# Designing an antibody against ribonuclease P protein component 2

The antibody Fv studied here covers a patch of strands and neighboring helices on ribonuclease P protein component 2 from Methanonatronarchaeia, a surface that mixes aromatic, aliphatic and charged side chains. All structures are predictions, and every change in binding is a model's assessment of them rather than a measurement.

Target sequence: MLPPSLRDSRRYIAVHVVSSGPLERKDLVGGVWSEAVSVLGDVRAGETGLWIYGFDGQHLVVGCFDGYVGEVAGVLACVRRVGGFDVRLDVVGVSGTMRKLKKRFIQKQDE

Starting antibody: VH: QVQLVQSGAEVKKPGASVKVSCKASGYTFTNYFIHWVRQAPGQGLEWMGYILPYNGITKYNEKFRGKATMTSDTSASTAYMELSSLRSDDTAVYYCARQGLGEPPMDYWGQGTTVTVSS VL: DIVMTQSPSTLSASVGDRVTITCKASQDIWLALAWYQQKPGKAPKLLISDASYLASGVPSRFSGSGSGTEFTLTISSLQPDDFATYFCQQSDGDEWTFGQGTKLEIK

The predicted pose of the binder on its target:
């Protein structure tokens, strides 16, 4: 049996992306990562386990290890420009699984 | 510039163990997950799990729990995967691969290490 | 585990043909799908991430689409260099899984 900590070591963060113009996924990924390094430093940014699971033009899903949600949320709040556009990255939910996150926050955010 | 170089081919007898190495260069080793993927002869790809070298956190595909052990040595920028209690059906090419920065897909792969288990 | 099912298992086509390979997930994986190309004796090469985004250096004749449970890889005009096996891979679940592969053979 896998220990609970191995299966529940990650958290997923749903983000509503507000932008002054159309964003490309690669620019958003680069912007988030650049801000993580700027705010936390190279080593700490890697320690969070931060990665981007997807972006559909409205919502971004970011993952990290449990215990780092606050730092990653802080990084997301600091991202102000991406690909030449003004942006705001609004955290709208956190979940221990992608399935719950998508159901509760992605499907509901289209309103 | 990003490069993953794996140890050479291994021939082992049933019951033995093998440790495959994956030496990384051209990037900050500790910041990227290293995945292991196997491919038996004529077969598809099987994800075995990952390690984050910074803190040694691992995740294993349930099929390989108890069979594979993933470790890393950050001072040598090297990931390792050890297979225990080898059987003939462990014969395969074993790849290490780096997960892209901030993205799930594996963007750089090692050349593969062929492990052959025969009497 | 999330089961990824590719179709067809083998596909024969001629240079210049439009080719489509399908990947189905056993549950909703949203956009968490990648495509890889593997030539004989070589490691896989990433083609597409996040269902539709071409990796650096990948020719524009490759495209990906889909979301949820059904995804496609399309080659708009098949070239001799495209003879290979193609794999989809999901990154939505706790354990990542590949499709069984589609072997693309040039007639």
């Amino acid at each position: 049996m896998l220990p609970p900590s191995l299966r529940d070591s990650r958290r997923y963060i749903a983000v509503h992306v507000v932008s002054s113009g159309p964003l490309e996924r690669k620019d958003l990924v680069g912007g988030v990562w650049s801000e993580a390094v700027s705010v936390l430093g190279d080593v700490r940014a890697g320690e969070t386990g931060l990665w981007i699971y997807g972006f559909d033009g409205q919502h971004l899903v970011v993952g990290c290890f449990d215990g780092y949600v606050g730092e990653v949320a802080g990084v997301l709040a600091c991202v102000r420009r991406v690909g030449g556009f003004d942006v705001r990255l609004d955290v709208v939910g956190v979940s221990g699984t992608m399935r719950k996150l998508k159901k509760r926050f992605i499907q509901k955010q289209d309103e | 510039q990003v490069q993953l170089v794996q140890s050479g081919a291994e021939v082992k007898k049933p019951g033995a163990s093998v440790k495959v190495s994956c030496k990384a260069s051209g990037y900050t080793f500790t910041n990227y997950f290293i995945h292991w993927v196997r491919q038996a002869p004529g077969q598809g790809l099987e994800w075995m799990g990952y390690i984050l070298p910074y803190n040694g956190i691992t995740k294993y595909n349930e099929k390989f729990r108890g069979k594979a052990t993933m470790t890393s040595d950050t001072s040598a920028s090297t990931a390792y995967m050890e297979l225990s209690s080898l059987r003939s059906d462990d014969t395969a090419v074993y790849y290490c691969a780096r997960q892209g920065l901030g993205e799930p897909p594996m963007d750089y792969w090692g050349q593969g290490t062929t492990v052959t288990v025969s009497s | 585990d999330i089961v990824m099912t590719q179709s067809p298992s083998t596909l024969s086509a001629s240079v210049g043909d439009r080719v489509t390979i399908t990947c189905k997930a056993s549950q909703d994986i949203w956009l968490a799908l990648a495509w890889y190309q593997q030539k004989p004796g070589k490691a896989p090469k990433l083609l597409i991430s996040d269902a539709s985004y071409l990796a650096s250096g990948v020719p524009s004749r490759f495209s990906g689409s889909g979301s949820g449970t059904e995804f496609t890889l399309t080659i708009s005009s098949l070239q001799p260099d495209d003879f290979a096996t193609y794999f989809c891979q999901q990154s939505d679940g706790d354990e990542w899984t590949f499709g069984q592969g589609t072997k693309l053979e040039i007639k």

The prefixes H: and L: mark the antibody's heavy and light chains, and target residues have no prefix. Numbering is sequential along each chain.

## 1. H:Leu101

H:Leu101 in CDR-H3 rests against Trp33 on a target helix. What follows from mutating H:leucine 101 to glycine?

Predicted affinity is essentially unchanged, and the starting design stays. Glycine only grazes Trp33, which suggests that this packing contributes little.

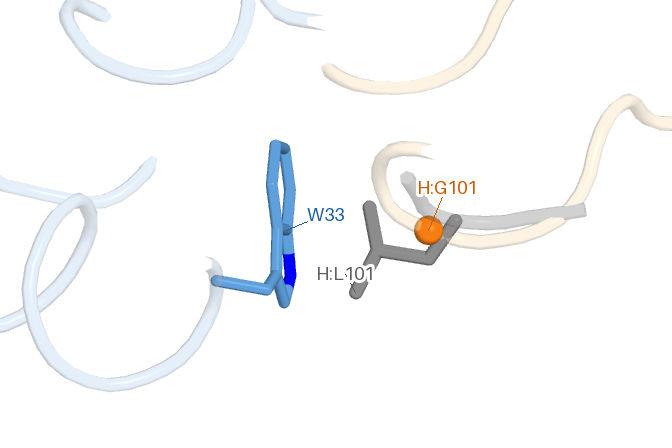
H:leucine 101 to glycine beside Trp33, with the old side chain in gray, the new residue in orange and the target in blue. Each close-up shows one of several predicted models, with close polar atoms joined by dashes; the discussion ignores those that don't recur across predictions.

## 2. H:Gln99 and L:Trp30

H:Gln99 in CDR-H3 meets Trp51, while L:Trp30 in CDR-L1 covers Gly54, Asp56, Val61 and Lys102. How does H:glutamine 99 to methionine fare with L:tryptophan 30 to leucine?

The calculation strongly disfavors the pair and finds no reliable placement for the antibody. Leucine may be too small to replace the broad indole ring, but either mutation could be responsible.

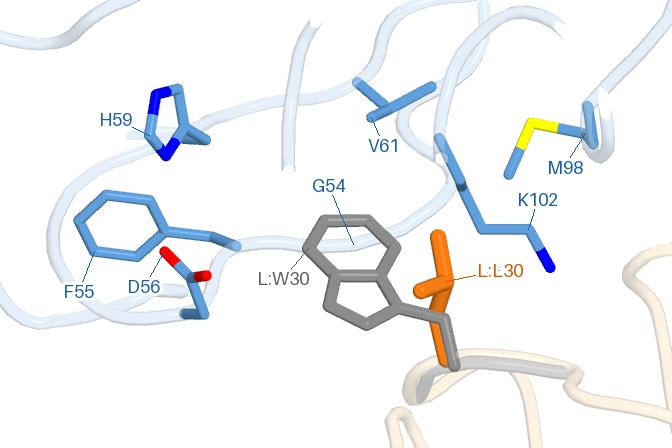
L:tryptophan 30 to leucine, overlaid on the earlier pose near Gly54, Asp56, Val61 and Lys102.

## 3. H:Ile57 and H:Gln99

H:Ile57 in CDR-H2 lies against Phe65, and H:Gln99 against Trp51. What if H:isoleucine 57 to leucine accompanies H:glutamine 99 to tyrosine?

This design is less likely to bind, by the model. Its pose is uncertain, so contacts cannot explain the result.

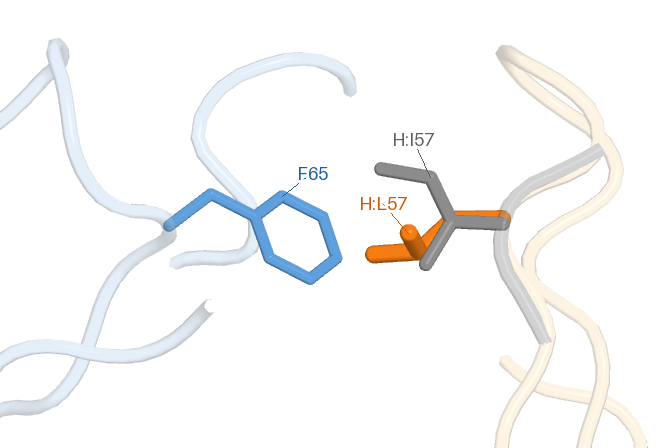
H:isoleucine 57 to leucine, overlaid on the earlier pose beside Phe65.

## 4. H:Asn31

H:Asn31 in CDR-H1 brushes the helical residues Asp42, Val43 and Gly46. What does H:asparagine 31 to serine do?

It is predicted to boost binding, and this becomes the best design so far, carrying serine forward. Serine skims Asp42 and Gly46, while H:Lys59 gains packing against Asp8. The smaller side chain may let the heavy chain settle differently.

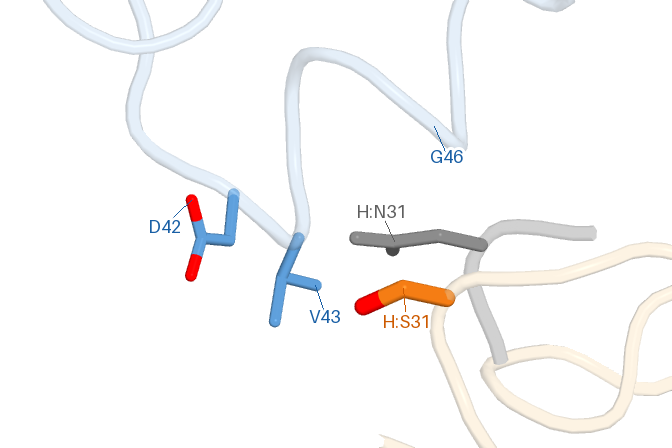
H:asparagine 31 to serine near Asp42, Val43 and Gly46.

## 5. H:Glu103

H:Glu103 in CDR-H3 now forms a salt bridge with Arg25 and leans on Val29. How does H:glutamate 103 to methionine compare?

Predicted affinity is lower than for design 4. Methionine only brushes Arg25, Val29, Trp51 and Ile52. H:Leu52 gains contact with Phe65, but H:Lys59 loses its Asp8 packing. The long, flexible side chain may give up interactions without enough in return.

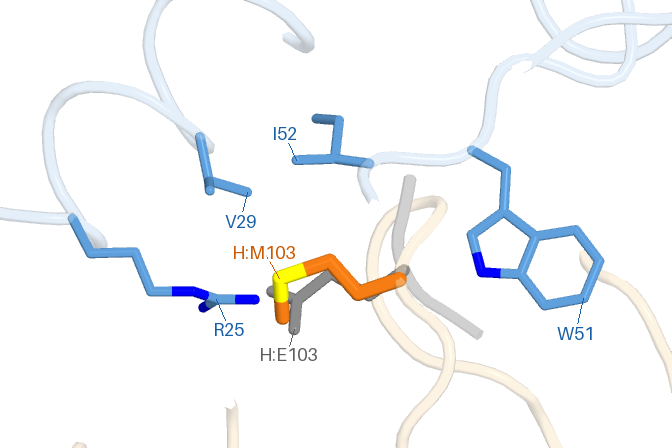
H:glutamate 103 to methionine among Arg25, Val29, Trp51 and Ile52.

## 6. H:Leu52

H:Leu52 in CDR-H2 scarcely reaches Gly46 and Glu47. What comes of H:leucine 52 to arginine?

The mutation is predicted to diminish binding. Arginine forms a salt bridge with Asp8, hydrogen-bonds to the Glu47 backbone and meets Phe65. However, H:Tyr50 and H:Gln99 lose their packing on Trp51, as does H:Lys59 on Asp8, and these losses probably outweigh the gains.

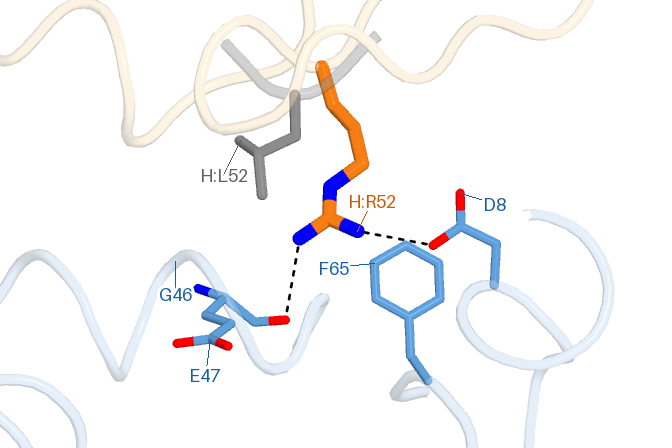
H:leucine 52 to arginine with Asp8, Gly46, Glu47 and Phe65.

## 7. H:Thr58 and L:Ala32

H:Thr58 lightly contacts Pro4, Ser5 and Asp8, and L:Ala32 grazes the target's Tyr53. What happens with H:threonine 58 to aspartate plus L:alanine 32 to serine?

The calculation disfavors the combination. Both new residues make only faint contacts, and H:Lys59 no longer packs against Asp8. Negative charge near Asp8 might be unwelcome, though neither mutation is tested alone.

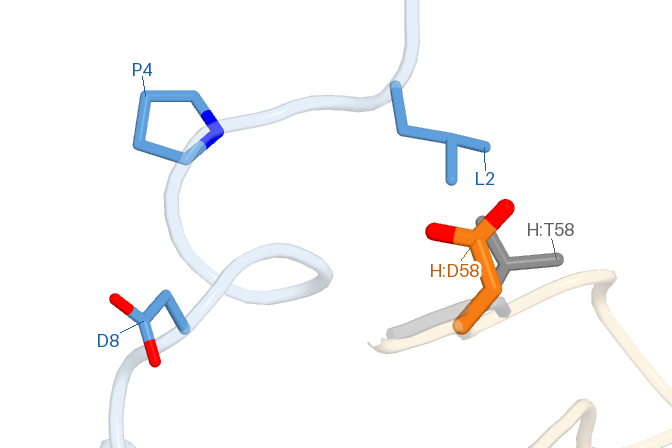
H:threonine 58 to aspartate near Leu2, Pro4 and Asp8.

## 8. H:Tyr50

The ring of H:Tyr50 in CDR-H2 sits against Trp51. What is the effect of H:tyrosine 50 to histidine?

By the model, binding becomes less likely. Histidine hydrogen-bonds to Arg10 but gives up Trp51, and the backbone hydrogen bond between H:Gly102 and Ile52 disappears. The larger tyrosine ring may help keep CDR-H3 seated on the target strand.

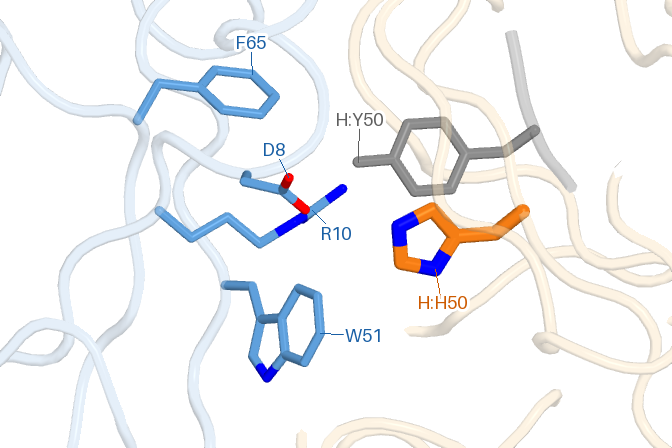
H:tyrosine 50 to histidine with Asp8, Arg10, Trp51 and Phe65.

## 9. L:Ile29

L:Ile29 in CDR-L1 makes glancing contact with Lys102. How does L:isoleucine 29 to aspartate turn out?

Predicted affinity falls. Aspartate forms no salt bridge with Lys102, and despite new contacts elsewhere, H:Tyr50 loses Trp51 and L:Asp28 loses a hydrogen bond to Gln107. Isoleucine may support the loop from within, a role poorly suited to a charge.

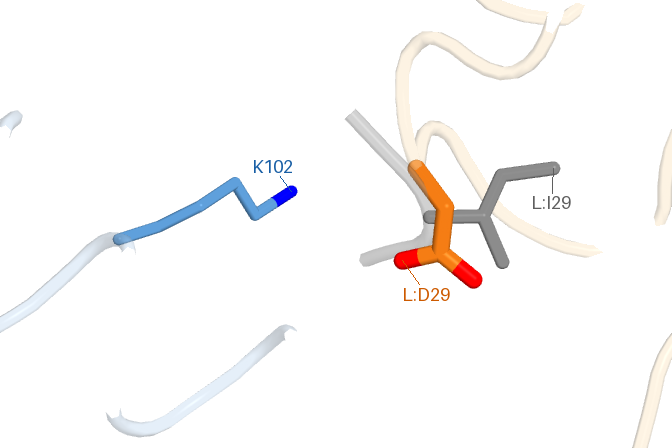
L:isoleucine 29 to aspartate beside Lys102.

## 10. H:Ser31 and H:Ile57

H:Ser31 skims Asp42 and Gly46, and H:Ile57 meets Phe65. What results from H:serine 31 to asparagine with H:isoleucine 57 to valine?

Together they are predicted to diminish binding. Asparagine finds no lasting contact, valine touches Pro4 and Phe65, and H:Tyr50 loses its Trp51 packing. Undoing the mutation from design 4 plausibly contributes.

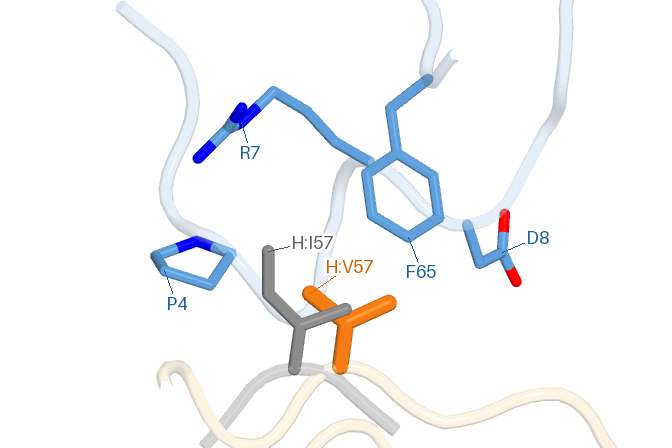
H:isoleucine 57 to valine near Pro4, Arg7, Asp8 and Phe65.

## 11. H:Ile57 and L:Tyr53

H:Ile57 contacts Phe65, and L:Tyr53 in CDR-L2 lies along Arg25. What about H:isoleucine 57 to leucine with L:tyrosine 53 to phenylalanine?

This design is disfavored by the calculation. Both contacts survive and leucine adds Arg7, so the contacts leave the decline unexplained.

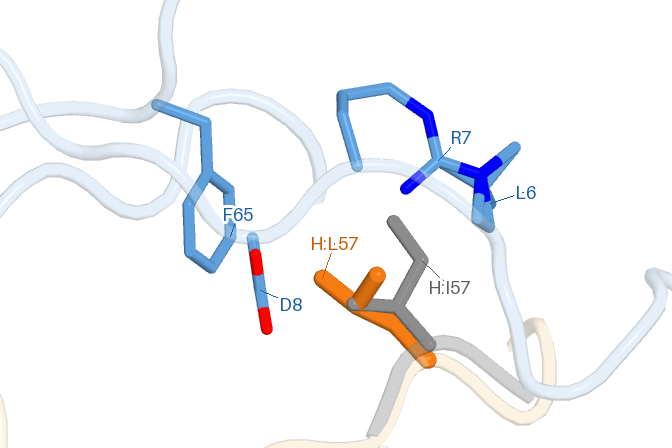
H:isoleucine 57 to leucine near Leu6, Arg7, Asp8 and Phe65.

## 12. H:Gln99

H:Gln99 presses against Trp51. What does H:glutamine 99 to phenylalanine do on its own?

Predicted affinity is far lower, and no dependable pose emerges. Designs 2 and 3 also replace this glutamine and lack a clear pose, suggesting that its size or polar amide matters.

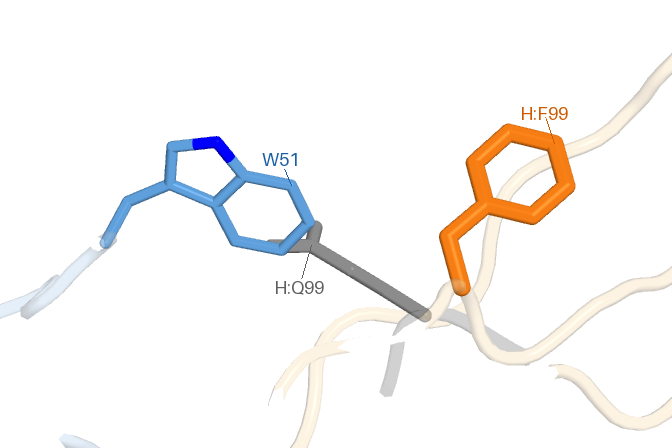
H:glutamine 99 to phenylalanine, overlaid on the earlier pose beside Trp51.

## 13. H:Tyr50

H:Tyr50 gives Trp51 an aromatic partner. How does the model judge H:tyrosine 50 to isoleucine?

It rates the design less likely to bind. Isoleucine merely grazes Leu6, H:Gly102 loses its bond to Ile52, and H:Pro104 loses its packing on the target's Tyr53. Hydrophobicity alone seems insufficient here.

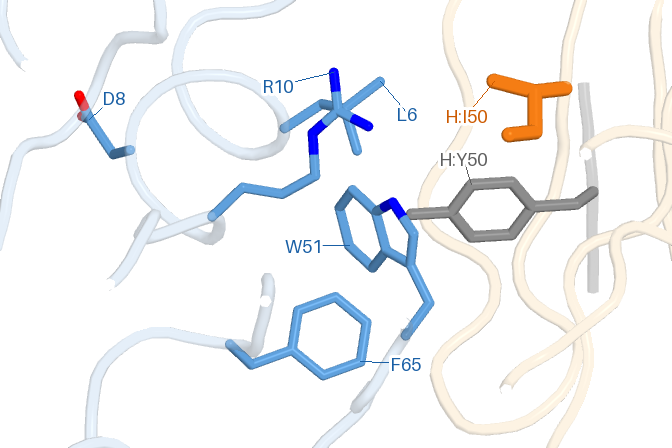
H:tyrosine 50 to isoleucine with Leu6, Trp51 and Phe65.

## 14. H:Tyr50

Starting from the same contact with Trp51, what does H:tyrosine 50 to leucine bring?

It is predicted to diminish binding. Leucine holds no stable target contact, and the bond from H:Gly102 to Ile52 is lost again. All three replacements apparently lack tyrosine's reach.

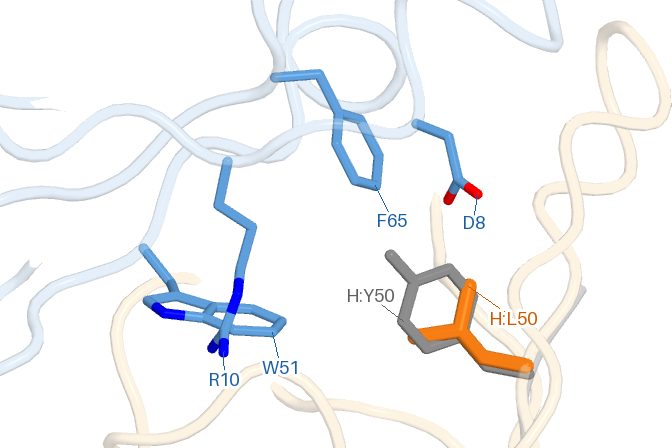
H:tyrosine 50 to leucine with Asp8, Arg10, Trp51 and Phe65.

## 15. L:Asp28 and L:Tyr53

L:Asp28 in CDR-L1 hydrogen-bonds to Gln107 and, through its backbone, to Lys102, while L:Tyr53 rests on Arg25. What follows from L:aspartate 28 to serine with L:tyrosine 53 to tryptophan?

The design is much less likely to bind, by the model, and cannot be placed with confidence. Lost charge near Lys102 or extra bulk near Arg25 could be the cause.

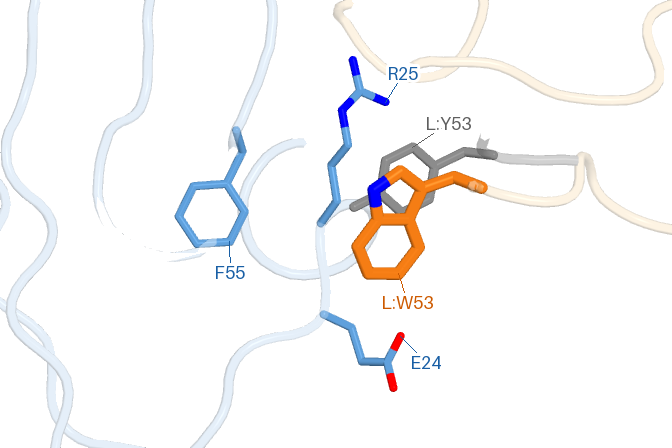
L:tyrosine 53 to tryptophan, overlaid on the earlier pose near Glu24, Arg25 and Phe55.

## 16. H:Ile57 and H:Glu103

H:Ile57 meets Phe65, while H:Glu103 pairs with Arg25 and touches Val29. How does H:isoleucine 57 to lysine fare with H:glutamate 103 to valine?

Predicted affinity is far higher than for design 4, and both mutations are kept. Lysine retains the Phe65 contact, while valine gives up the salt bridge and only brushes its neighbors. Elsewhere, H:Tyr50 gains packing on Phe65, L:Leu31 reaches Gly54, and the L:Asp92 backbone hydrogen-bonds to Tyr12. Compact valine may permit a closer fit than methionine does, or lysine may suit the area near acidic Asp8, but their effects cannot be separated.

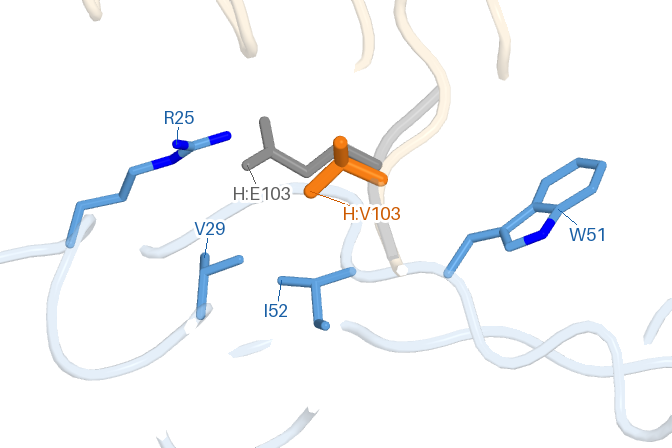
H:glutamate 103 to valine among Arg25, Val29, Trp51 and Ile52.

## What this target wants

Design 16 is the best overall, strongly favored over the start by the calculation and with a confidently predicted interface. It carries H:Ser31, H:Lys57 and H:Val103.

Final antibody: VH: QVQLVQSGAEVKKPGASVKVSCKASGYTFTSYFIHWVRQAPGQGLEWMGYILPYNGKTKYNEKFRGKATMTSDTSASTAYMELSSLRSDDTAVYYCARQGLGVPPMDYWGQGTTVTVSS VL: DIVMTQSPSTLSASVGDRVTITCKASQDIWLALAWYQQKPGKAPKLLISDASYLASGVPSRFSGSGSGTEFTLTISSLQPDDFATYFCQQSDGDEWTFGQGTKLEIK

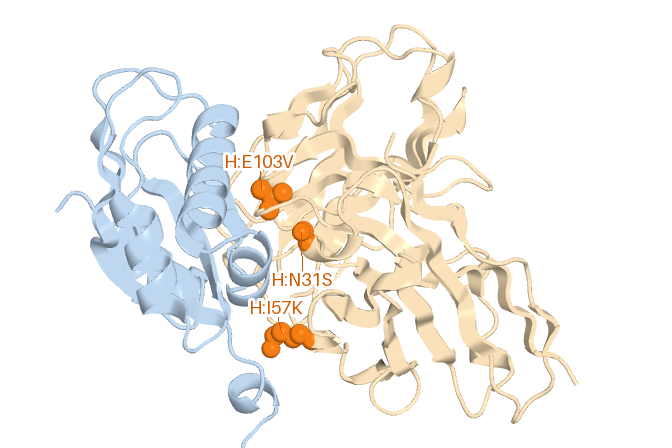
The final complex, with the target in pale blue, the antibody in pale orange and the mutated side chains as orange spheres.

The predictions favor surrounding Trp51 with the aromatic rings of H:Phe33, H:Tyr50 and L:Trp96, alongside H:Gln99 and H:Pro104, while H:Gly102 bonds to the Ile52 backbone. The broad ring of L:Trp30 spans a second patch from Gly54 to Lys102. Complementary charges line the edges: H:Lys59 and H:Arg65 pair with Asp8, L:Asp50 with Arg25, and L:Asp28 with Lys102.

The model also prefers a small serine at H:31, and lysine at H:57 together with valine at H:103. It argues against replacing H:Tyr50 or H:Gln99, and against arginine at H:52 or aspartate at L:29. Across these designs, new polar contacts are not predicted to make up for lost packing on Trp51.